# Nanobody swaps at the surface of barstar

The target was barstar (barnase inhibitor) from Actinomadura.

Target sequence: MTSLPPWLTLTSDPVRAAVDGHACRTRAALFHEAARALGFPDYFGHNWDAFLDCLRDLDRPVLTVARADELLAEEDPRDLAILLEILAERDVPTTLATASERMPGLRTRLAAALPSPER

Starting nanobody, numbered sequentially along the chain: QVKLEESGGGLVQAGGSLRLSCAASGSIPSIYSIGWFRQAPGKEREFVADIFGLRGRLYYADSVKGRFTIYRDNYKNTVYLQMNSLKPEDTAVYYCNAFSWSSMEDYWGQGTQVTVSS

Predicted complex (target, then binder):
């Protein structure tokens, strides 16, 4: 199991989340909810390249997700991997929260999505 | 429309080397990963190597680690697979694949045959 990078925290404790994973099961829904929660400009293009650009323009963004086991759960696993790489690239402090009984599933998805060491 | 074209395949004796090239015939918007898959007759297409993500991390299938090297020439818009210490088990059609994260589409080449004789 991959150790967590320093910008990423998992918890089963109650959190005040900016984004609900249940509302973000698809890529399109995540772009809508994140744009609202993080205050992306109206010209946000609703693709990963544009998501990175908008995030780069924010001053010290943070992200907290409730029911995080559901985040992008209807998409190809590459979408979660892309999201995590963008958050890492921008060093965005990120908290992923879900219930204790759902935490093992979340950890499995994260292990597959976080980058492995090269070679 | 953008196309990927592979070249460099052929027949080689075990222990030999080949270098595959993959060139794009246009602009692929926002490439997130580019690399190689292979398919032997009667088998599923399998991952070989790629240049992945924003930092260009290199990943290899366990079966090719230490023998194959992937690298990219961004000036020429070309990716290469250097294959050393080839084994008969490496015999397959090798496909170039690029993935665009702006369109969320995979682009595939037509494939190039690599045959390694014992």
């Amino acid at each position: 199991m991959t150790s967590l990078p320093p910008w990423l925290t998992l918890t089963s404790d109650p959190v005040r989340a900016a984004v609900d994973g249940h509302a973000c099961r698809t890529r399109a829904a995540l772009f809508h909810e994140a744009a609202r929660a993080l205050g992306f400009p109206d010209y946000f293009g609703h693709n990963w390249d544009a998501f990175l650009d908008c995030l780069r323009d924010l001053d010290r963004p943070v992200l907290t997700v409730a029911r995080a086991d559901e985040l992008l759960a209807e998409e190809d696993p590459r979408d979660l991997a892309i999201l995590l790489e963008i958050l890492a690239e921008r060093d965005v402090p990120t908290t992923l929260a879900t219930a204790s009984e759902r935490m093992p599933g979340l950890r499995t998805r994260l292990a597959a999505a976080l980058p492995s060491p090269e070679r | 429309q953008v196309k990927l074209e592979e070249s460099g395949g052929g027949l080689v004796q075990a222990g030999g080397s080949l270098r595959l090239s993959c060139a794009a015939s246009g602009s692929i918007p926002s490439i997130y990963s580019i690399g190689w898959f292979r398919q032997a007759p009667g088998k599923e297409r399998e991952f070989v190597a790629d240049i992945f993500g924003l930092r260009g991390r290199l990943y290899y299938a366990d079966s090719v680690k230490g023998r194959f090297t992937i690298y990219r020439d961004n000036y020429k818009n070309t990716v290469y697979l250097q294959m050393n210490s080839l084994k008969p088990e490496d015999t397959a059609v090798y496909y170039c694949n690029a993935f665009s994260w702006s369109s969320m589409e995979d682009y595939w080449g037509q494939g190039t045959q690599v045959t390694v004789s014992s």

All structures and binding effects described here were predicted by computer, and none is an experimental finding.

## The CDR loops against the helices

Trial 1 made Y32M/S102G in the nanobody. Tyr32, in CDR1, had rested against target Ile82 and Glu85 and hydrogen-bonded to the latter, while Ser102, in CDR3, grazed target Asn47. The variant scored below the starting design, which remained the incumbent. It could not be placed reliably on barstar. Methionine lacks tyrosine's hydroxyl and glycine loosens a loop, so either swap could have been responsible.

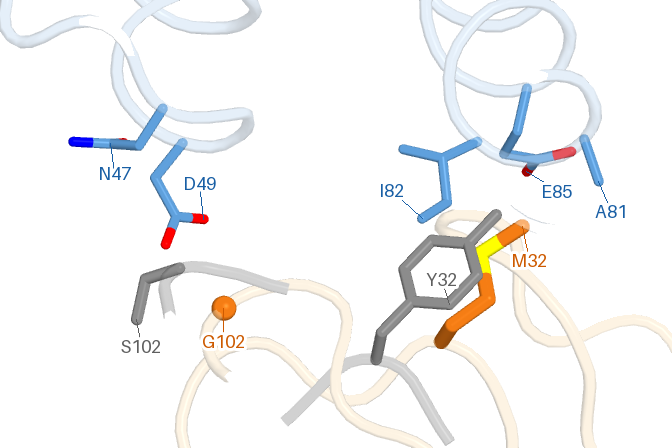
Y32M/S102G near target Asn47, Ile82 and Glu85, with old side chains gray, new ones orange and target residues blue. The close-ups each come from a single predicted structure, whose polar contacts are dashed; some don't hold up in repeat predictions, and the text doesn't count them.

Trial 2 changed CDR2 with L54N/R57Q. Leu54 had nestled among barstar's Leu52, Glu85, Ile86 and Glu89, with a backbone hydrogen bond to Glu85, and Arg57 had leaned on target Pro115 and Glu118. Predicted affinity decreased sharply, and no dependable pose emerged. A polar amide probably suited the greasy helical patch poorly, though the loss of arginine may also have counted.

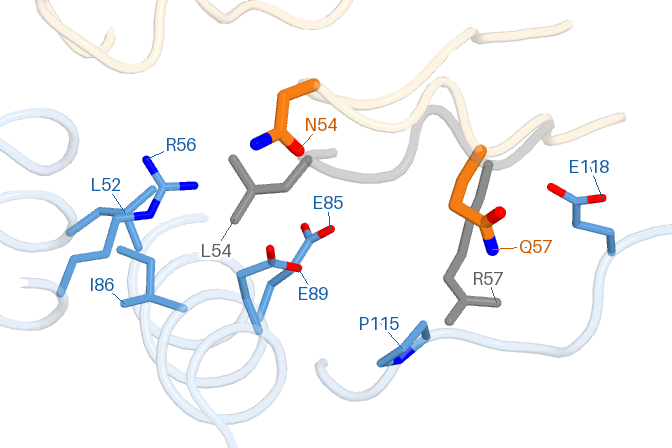
L54N/R57Q laid onto the earlier pose, near target Leu52, Glu85, Ile86, Glu89, Pro115 and Glu118.

In trial 3, F52Y/S102V replaced two residues with only glancing contacts, CDR2's Phe52 at target Glu85 and Ser102 at target Asn47. This design was expected to be a stronger binder and became the incumbent. Val102 settled against Asn47, and Tyr52 brushed target Ala81, Glu85 and Arg119. Nanobody Asp50 gained a salt bridge to Arg119, while nanobody Arg57 and Leu58 let go of target Glu118. Closer packing and the new ion pair plausibly helped, but neither swap could be credited alone.

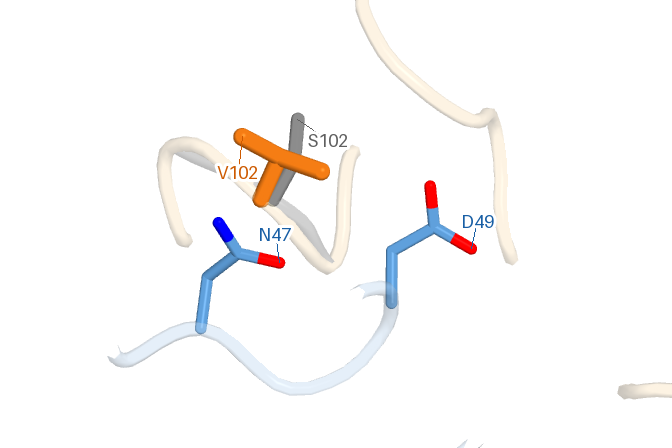
S102V beside target Asn47 and Asp49.

Trial 4, V102S/D106K, took away the valine lying on target Asn47 and the CDR3 aspartate paired with target Arg78. It scored below the incumbent. Ser102 merely skimmed barstar's Asn47 and Asp49, Lys106 put a positive charge near Arg78, and nanobody Tyr59 lost its hydrogen bond to target Ser116. Repulsion was a likely cause, although the reduced packing may have contributed.

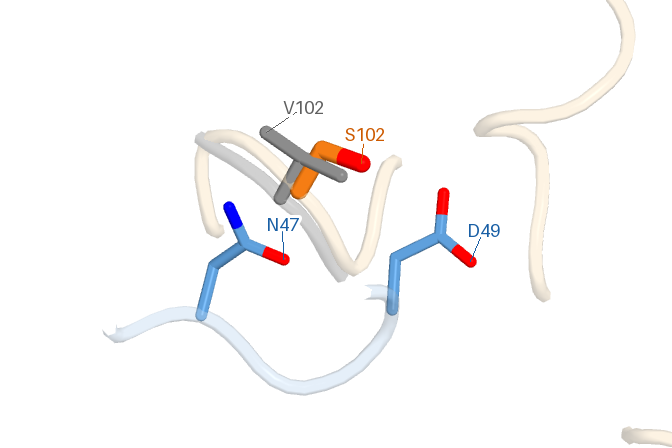
V102S beside target Asn47 and Asp49.

Trial 5 tested R55K, at a CDR2 arginine that formed a salt bridge with target Glu89. Predicted affinity was essentially unchanged, and the incumbent stayed. Lys55 showed a backbone hydrogen bond to target Glu85 instead of the bridge, suggesting that this particular ion pair was dispensable, at least with the positive charge retained.

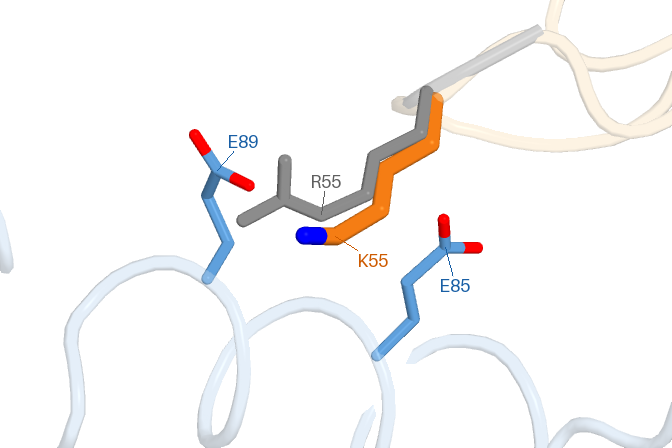
R55K with target Glu85 and Glu89.

## The target's tail and the aromatic and aliphatic contacts

Y59D came in trial 6. Tyr59, in CDR2, had hydrogen-bonded to the backbone of target Ser116 and lain along Glu118 and Arg119 in the same C-terminal tail. The variant was expected to be a weaker binder. Asp59 held no lasting contact, and the bridge from nanobody Asp50 to Arg119 vanished too. The long aromatic side chain had apparently helped hold the tail in place.

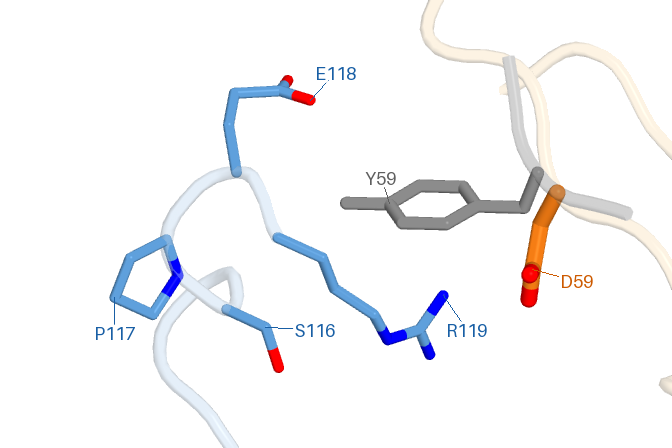
Y59D near target Ser116, Pro117, Glu118 and Arg119.

Trial 7 introduced F99E in CDR3, where the phenyl ring had rested on target Arg78. The result scored far below the incumbent and had no trustworthy binding mode. Glutamate might have paired with the arginine, but the site seemed to need a ring, which can lie along arginine's flat guanidinium group and aliphatic stem.

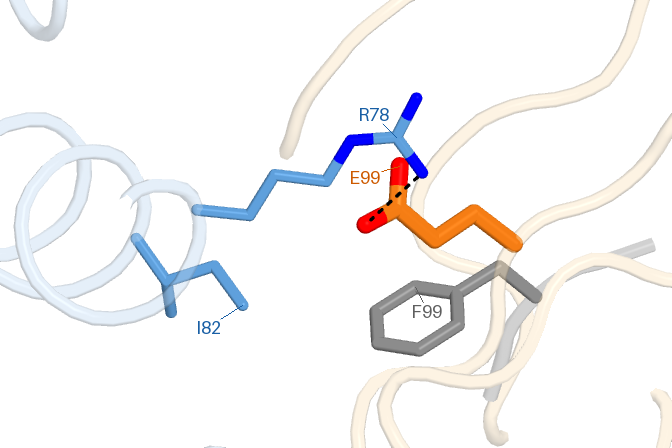
F99E near target Arg78 and Ile82.

With M104D, trial 8 altered a CDR3 methionine that touched barstar's Arg27 and Trp48. Predicted affinity decreased steeply, and the complex could not be modelled with confidence. A short, charged side chain presumably could neither reach across the tryptophan nor repay the cost of shedding its water.

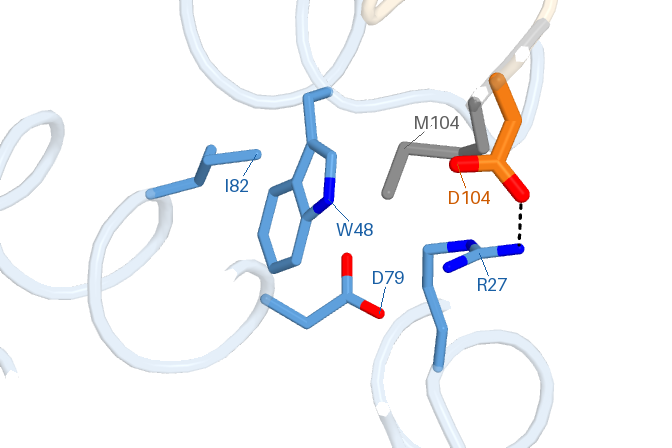
M104D near target Arg27, Trp48, Asp79 and Ile82.

Trial 9 made L54F, at the leucine seated among target Leu52, Glu85, Ile86 and Glu89. It scored below the incumbent. Phe54 kept the backbone hydrogen bond and still lay against Glu85 and Ile86, but lost Leu52 and Glu89. Shape appeared to matter as well as hydrophobicity, with branched leucine fitting better than a flat ring.

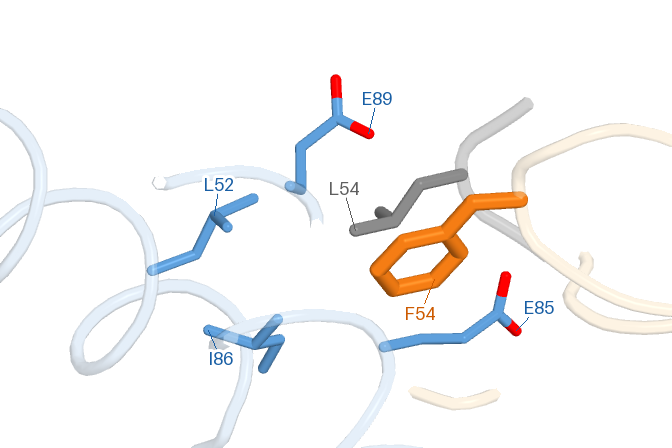
L54F among target Leu52, Glu85, Ile86 and Glu89.

## CDR1 and its polar partners

In trial 10, S30G removed a CDR1 serine that touched and hydrogen-bonded to target Asp49. Predicted affinity increased, making this the new incumbent. Gly30 had no steady contact with barstar, so the contacts did not explain the gain. Glycine may have allowed a more comfortable loop conformation.

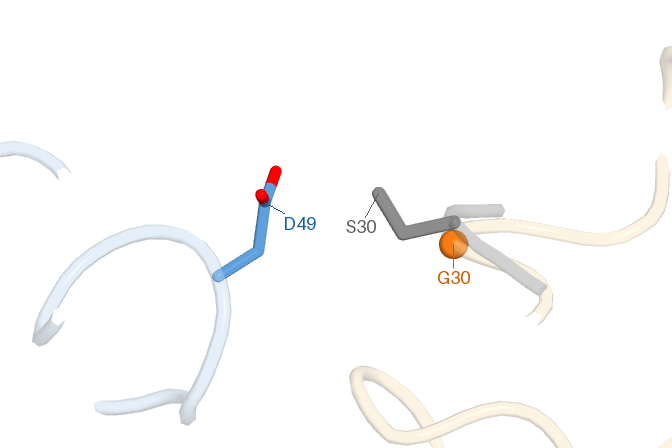
S30G near target Asp49.

Trial 11 combined Y32K/Y59T. Tyr32 had lain on target Ile82 and bonded to Glu85, while Tyr59 held the tail at target Ser116, Glu118 and Arg119. The variant was expected to be a much weaker binder, and its placement was uncertain. Losing both rings probably cost more than any attraction between lysine and Glu85 could return, though the two effects were not separable.

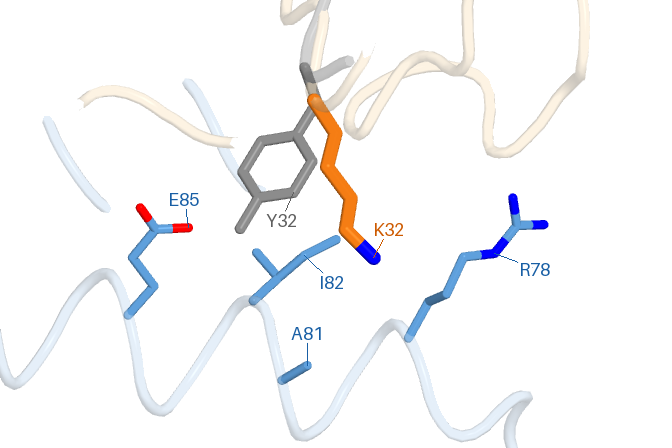
Y32K laid onto the earlier pose, near target Arg78, Ala81, Ile82 and Glu85.

## CDR3 and its neighbours around barstar's Trp48 and Arg78

Trial 12, F99Y, added a hydroxyl to the ring lying on target Arg78. This scored below the incumbent. Tyr99 kept that contact, nanobody Trp101 gained a backbone hydrogen bond with target Trp48, and nanobody Met104 reached target Phe31 and Asn47. However, the nanobody's Leu54 slipped off target Leu52 and Ile86, and its Val102 left Asn47. The binder seemed to have shifted, gaining on one side at a greater cost on the other.

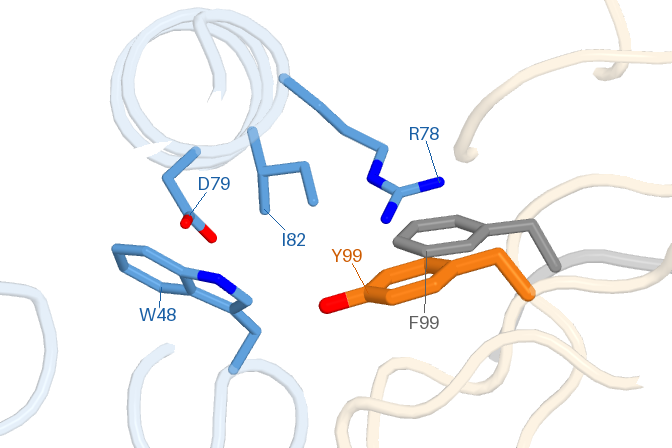
F99Y near target Trp48, Arg78, Asp79 and Ile82.

Trial 13 made F99Y/W101L, again from the design carrying Phe99 against target Arg78. Trp101 had covered barstar's Trp48, Asp49, Leu52, Ile82 and Ile86. Predicted affinity increased greatly, and the pair passed into the incumbent. Leu101 sat against Trp48, Asp49 and Ile82 and made backbone-to-backbone hydrogen bonds with the first two, while Tyr99 touched both Arg78 and Ile82. Nanobody Met104 again reached target Phe31 and Asn47, and nanobody Tyr59 added target Pro117. Val102 lost its Asn47 contact, but Leu54 stayed seated in its patch.

Comparison with trial 12 showed that W101L made the difference when Tyr99 was present. The smaller leucine probably let CDR3 sit closer without dislodging CDR2. Whether it would have helped alongside Phe99 was not tested.

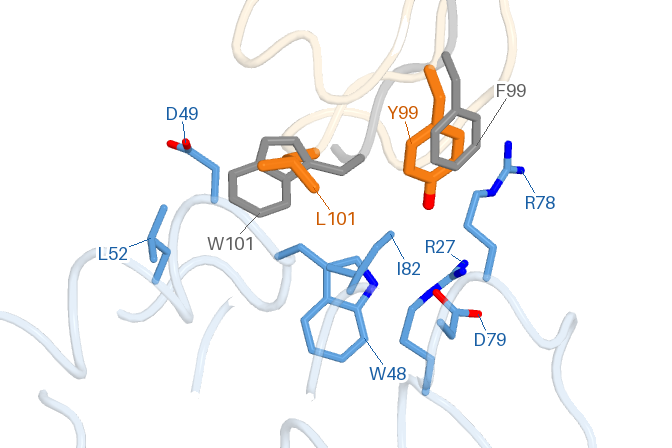
F99Y/W101L near target Trp48, Asp49, Leu52, Arg78 and Ile82.

Trial 14 brought in Y32R/D50N. Tyr32 had contacted target Ile82 and hydrogen-bonded to Glu85, and CDR2's Asp50 had formed the salt bridge with target Arg119. The variant scored far below the incumbent, without a credible pose. Neutral asparagine could not preserve the ion pair, and arginine may have replaced the ring poorly, but the blame could not be divided.

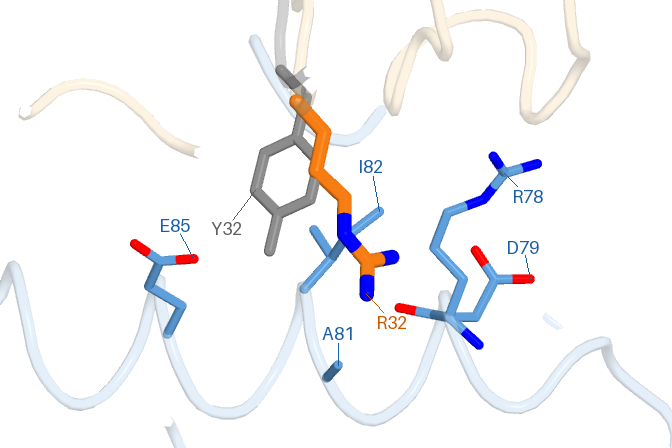
Y32R laid onto the earlier pose, near target Arg78, Ala81, Ile82 and Glu85.

In trial 15, L101R/M104V replaced the leucine lying on target Trp48, Asp49 and Ile82 and the methionine spanning target Arg27, Phe31, Asn47 and Trp48. A far weaker binder was expected from this pair. Arg101 bridged to Asp49 and still touched Ile82, but the backbone hydrogen bonds were gone, and Val104 reached only Arg27. The nanobody's Leu54, Tyr99 and Val102 also lost contacts. The new salt bridge apparently could not make up for the looser fit.

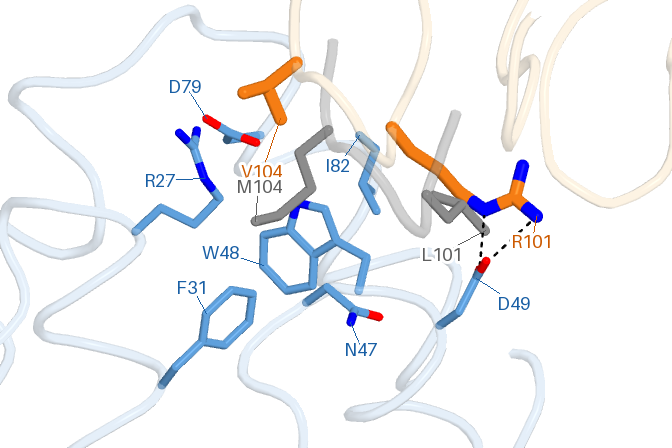
L101R/M104V near target Arg27, Phe31, Asn47, Trp48, Asp49 and Ile82.

Trial 16 tried Y99E, at the tyrosine resting on target Arg78 and Ile82. Predicted affinity decreased heavily, with no well-defined complex. As in trial 7, an acid seemed unable to stand in for the ring, perhaps partly because target Asp79 lay nearby.

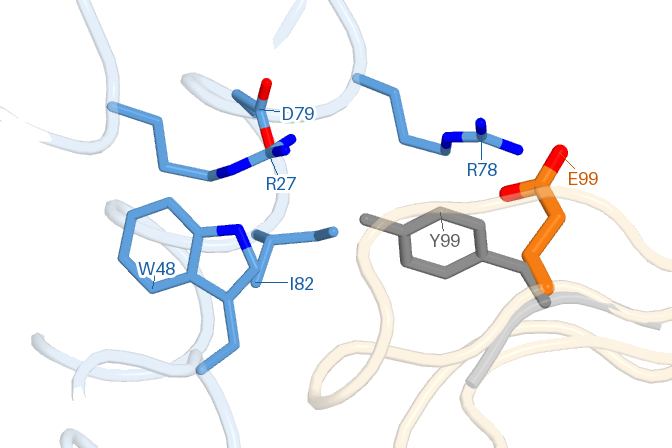
Y99E laid onto the earlier pose, near target Arg78, Asp79 and Ile82.

Trial 17 returned to M104D, now that the methionine touched barstar's Arg27, Phe31, Asn47 and Trp48. It scored far below the incumbent and again gave no reliable pose. Despite the arginine, this partly aromatic site appeared to prefer a long nonpolar side chain.

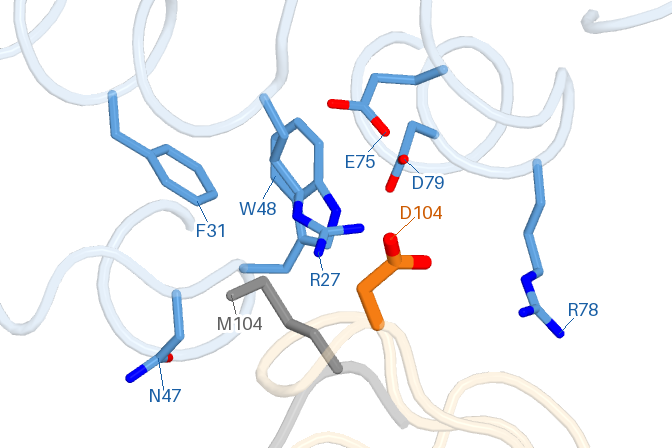
M104D laid onto the earlier pose, near target Arg27, Phe31, Asn47 and Trp48.

Trial 18 made R57N/Y99D. Arg57 by then only grazed target Pro115 and Ser116, whereas Tyr99 lay on target Arg78 and Ile82. The variant was expected to be a much weaker binder and could not be positioned with any certainty. The glutamate results made Y99D the likelier cause, though it was not isolated.

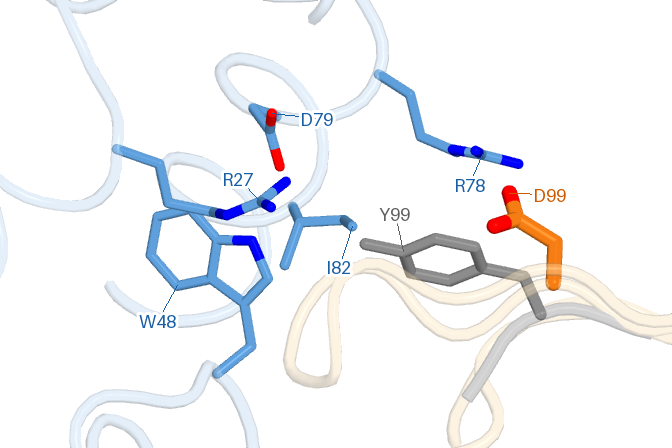
Y99D laid onto the earlier pose, near target Arg78, Asp79 and Ile82.

## The whole interface

The best design came from trial 13 and carried S30G/F52Y/F99Y/W101L/S102V. It scored far above the start, with a confidently predicted interface.

Its sequence: QVKLEESGGGLVQAGGSLRLSCAASGSIPGIYSIGWFRQAPGKEREFVADIYGLRGRLYYADSVKGRFTIYRDNYKNTVYLQMNSLKPEDTAVYYCNAYSLVSMEDYWGQGTQVTVSS

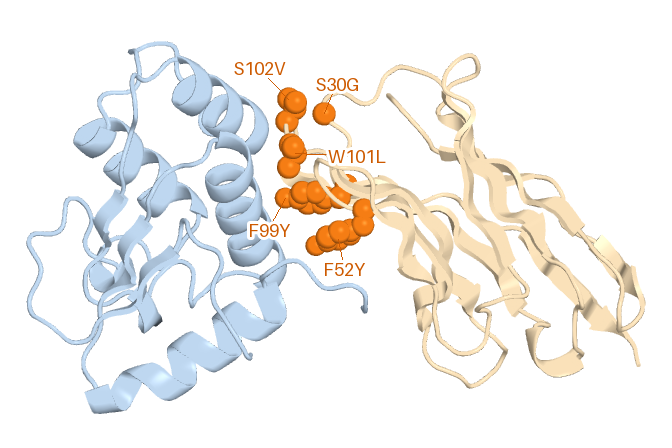
The final complex, with barstar pale blue, the nanobody pale orange and side chains differing from the start as orange spheres.

The predictions favored a close, largely nonpolar fit against barstar's helices. In CDR3, that meant an aromatic ring at 99 on target Arg78, a long hydrophobic residue at 104 by target Phe31 and Trp48, and, alongside Tyr99, leucine at 101 with its backbone bonded to target Trp48 and Asp49. Leucine suited nanobody position 54, against target Leu52 and Ile86. Tyrosine at nanobody position 32 met target Ile82 and Glu85, although it was only ever replaced in paired swaps.

Around that core, the models favored nanobody Tyr59 along the target's tail and glycine at nanobody position 30, and they accepted lysine or arginine at 55. The nanobody's Asp50 and Asp106, paired with target Arg119 and Arg78 respectively, looked worth keeping, again on evidence from paired swaps. The changes to avoid were acids at nanobody positions 59, 99 and 104, phenylalanine at 54, and Tyr99 with Trp101 still in place. Trading a well-fitted ring or hydrophobic side chain for a charge was consistently disfavored, even with an opposite charge nearby.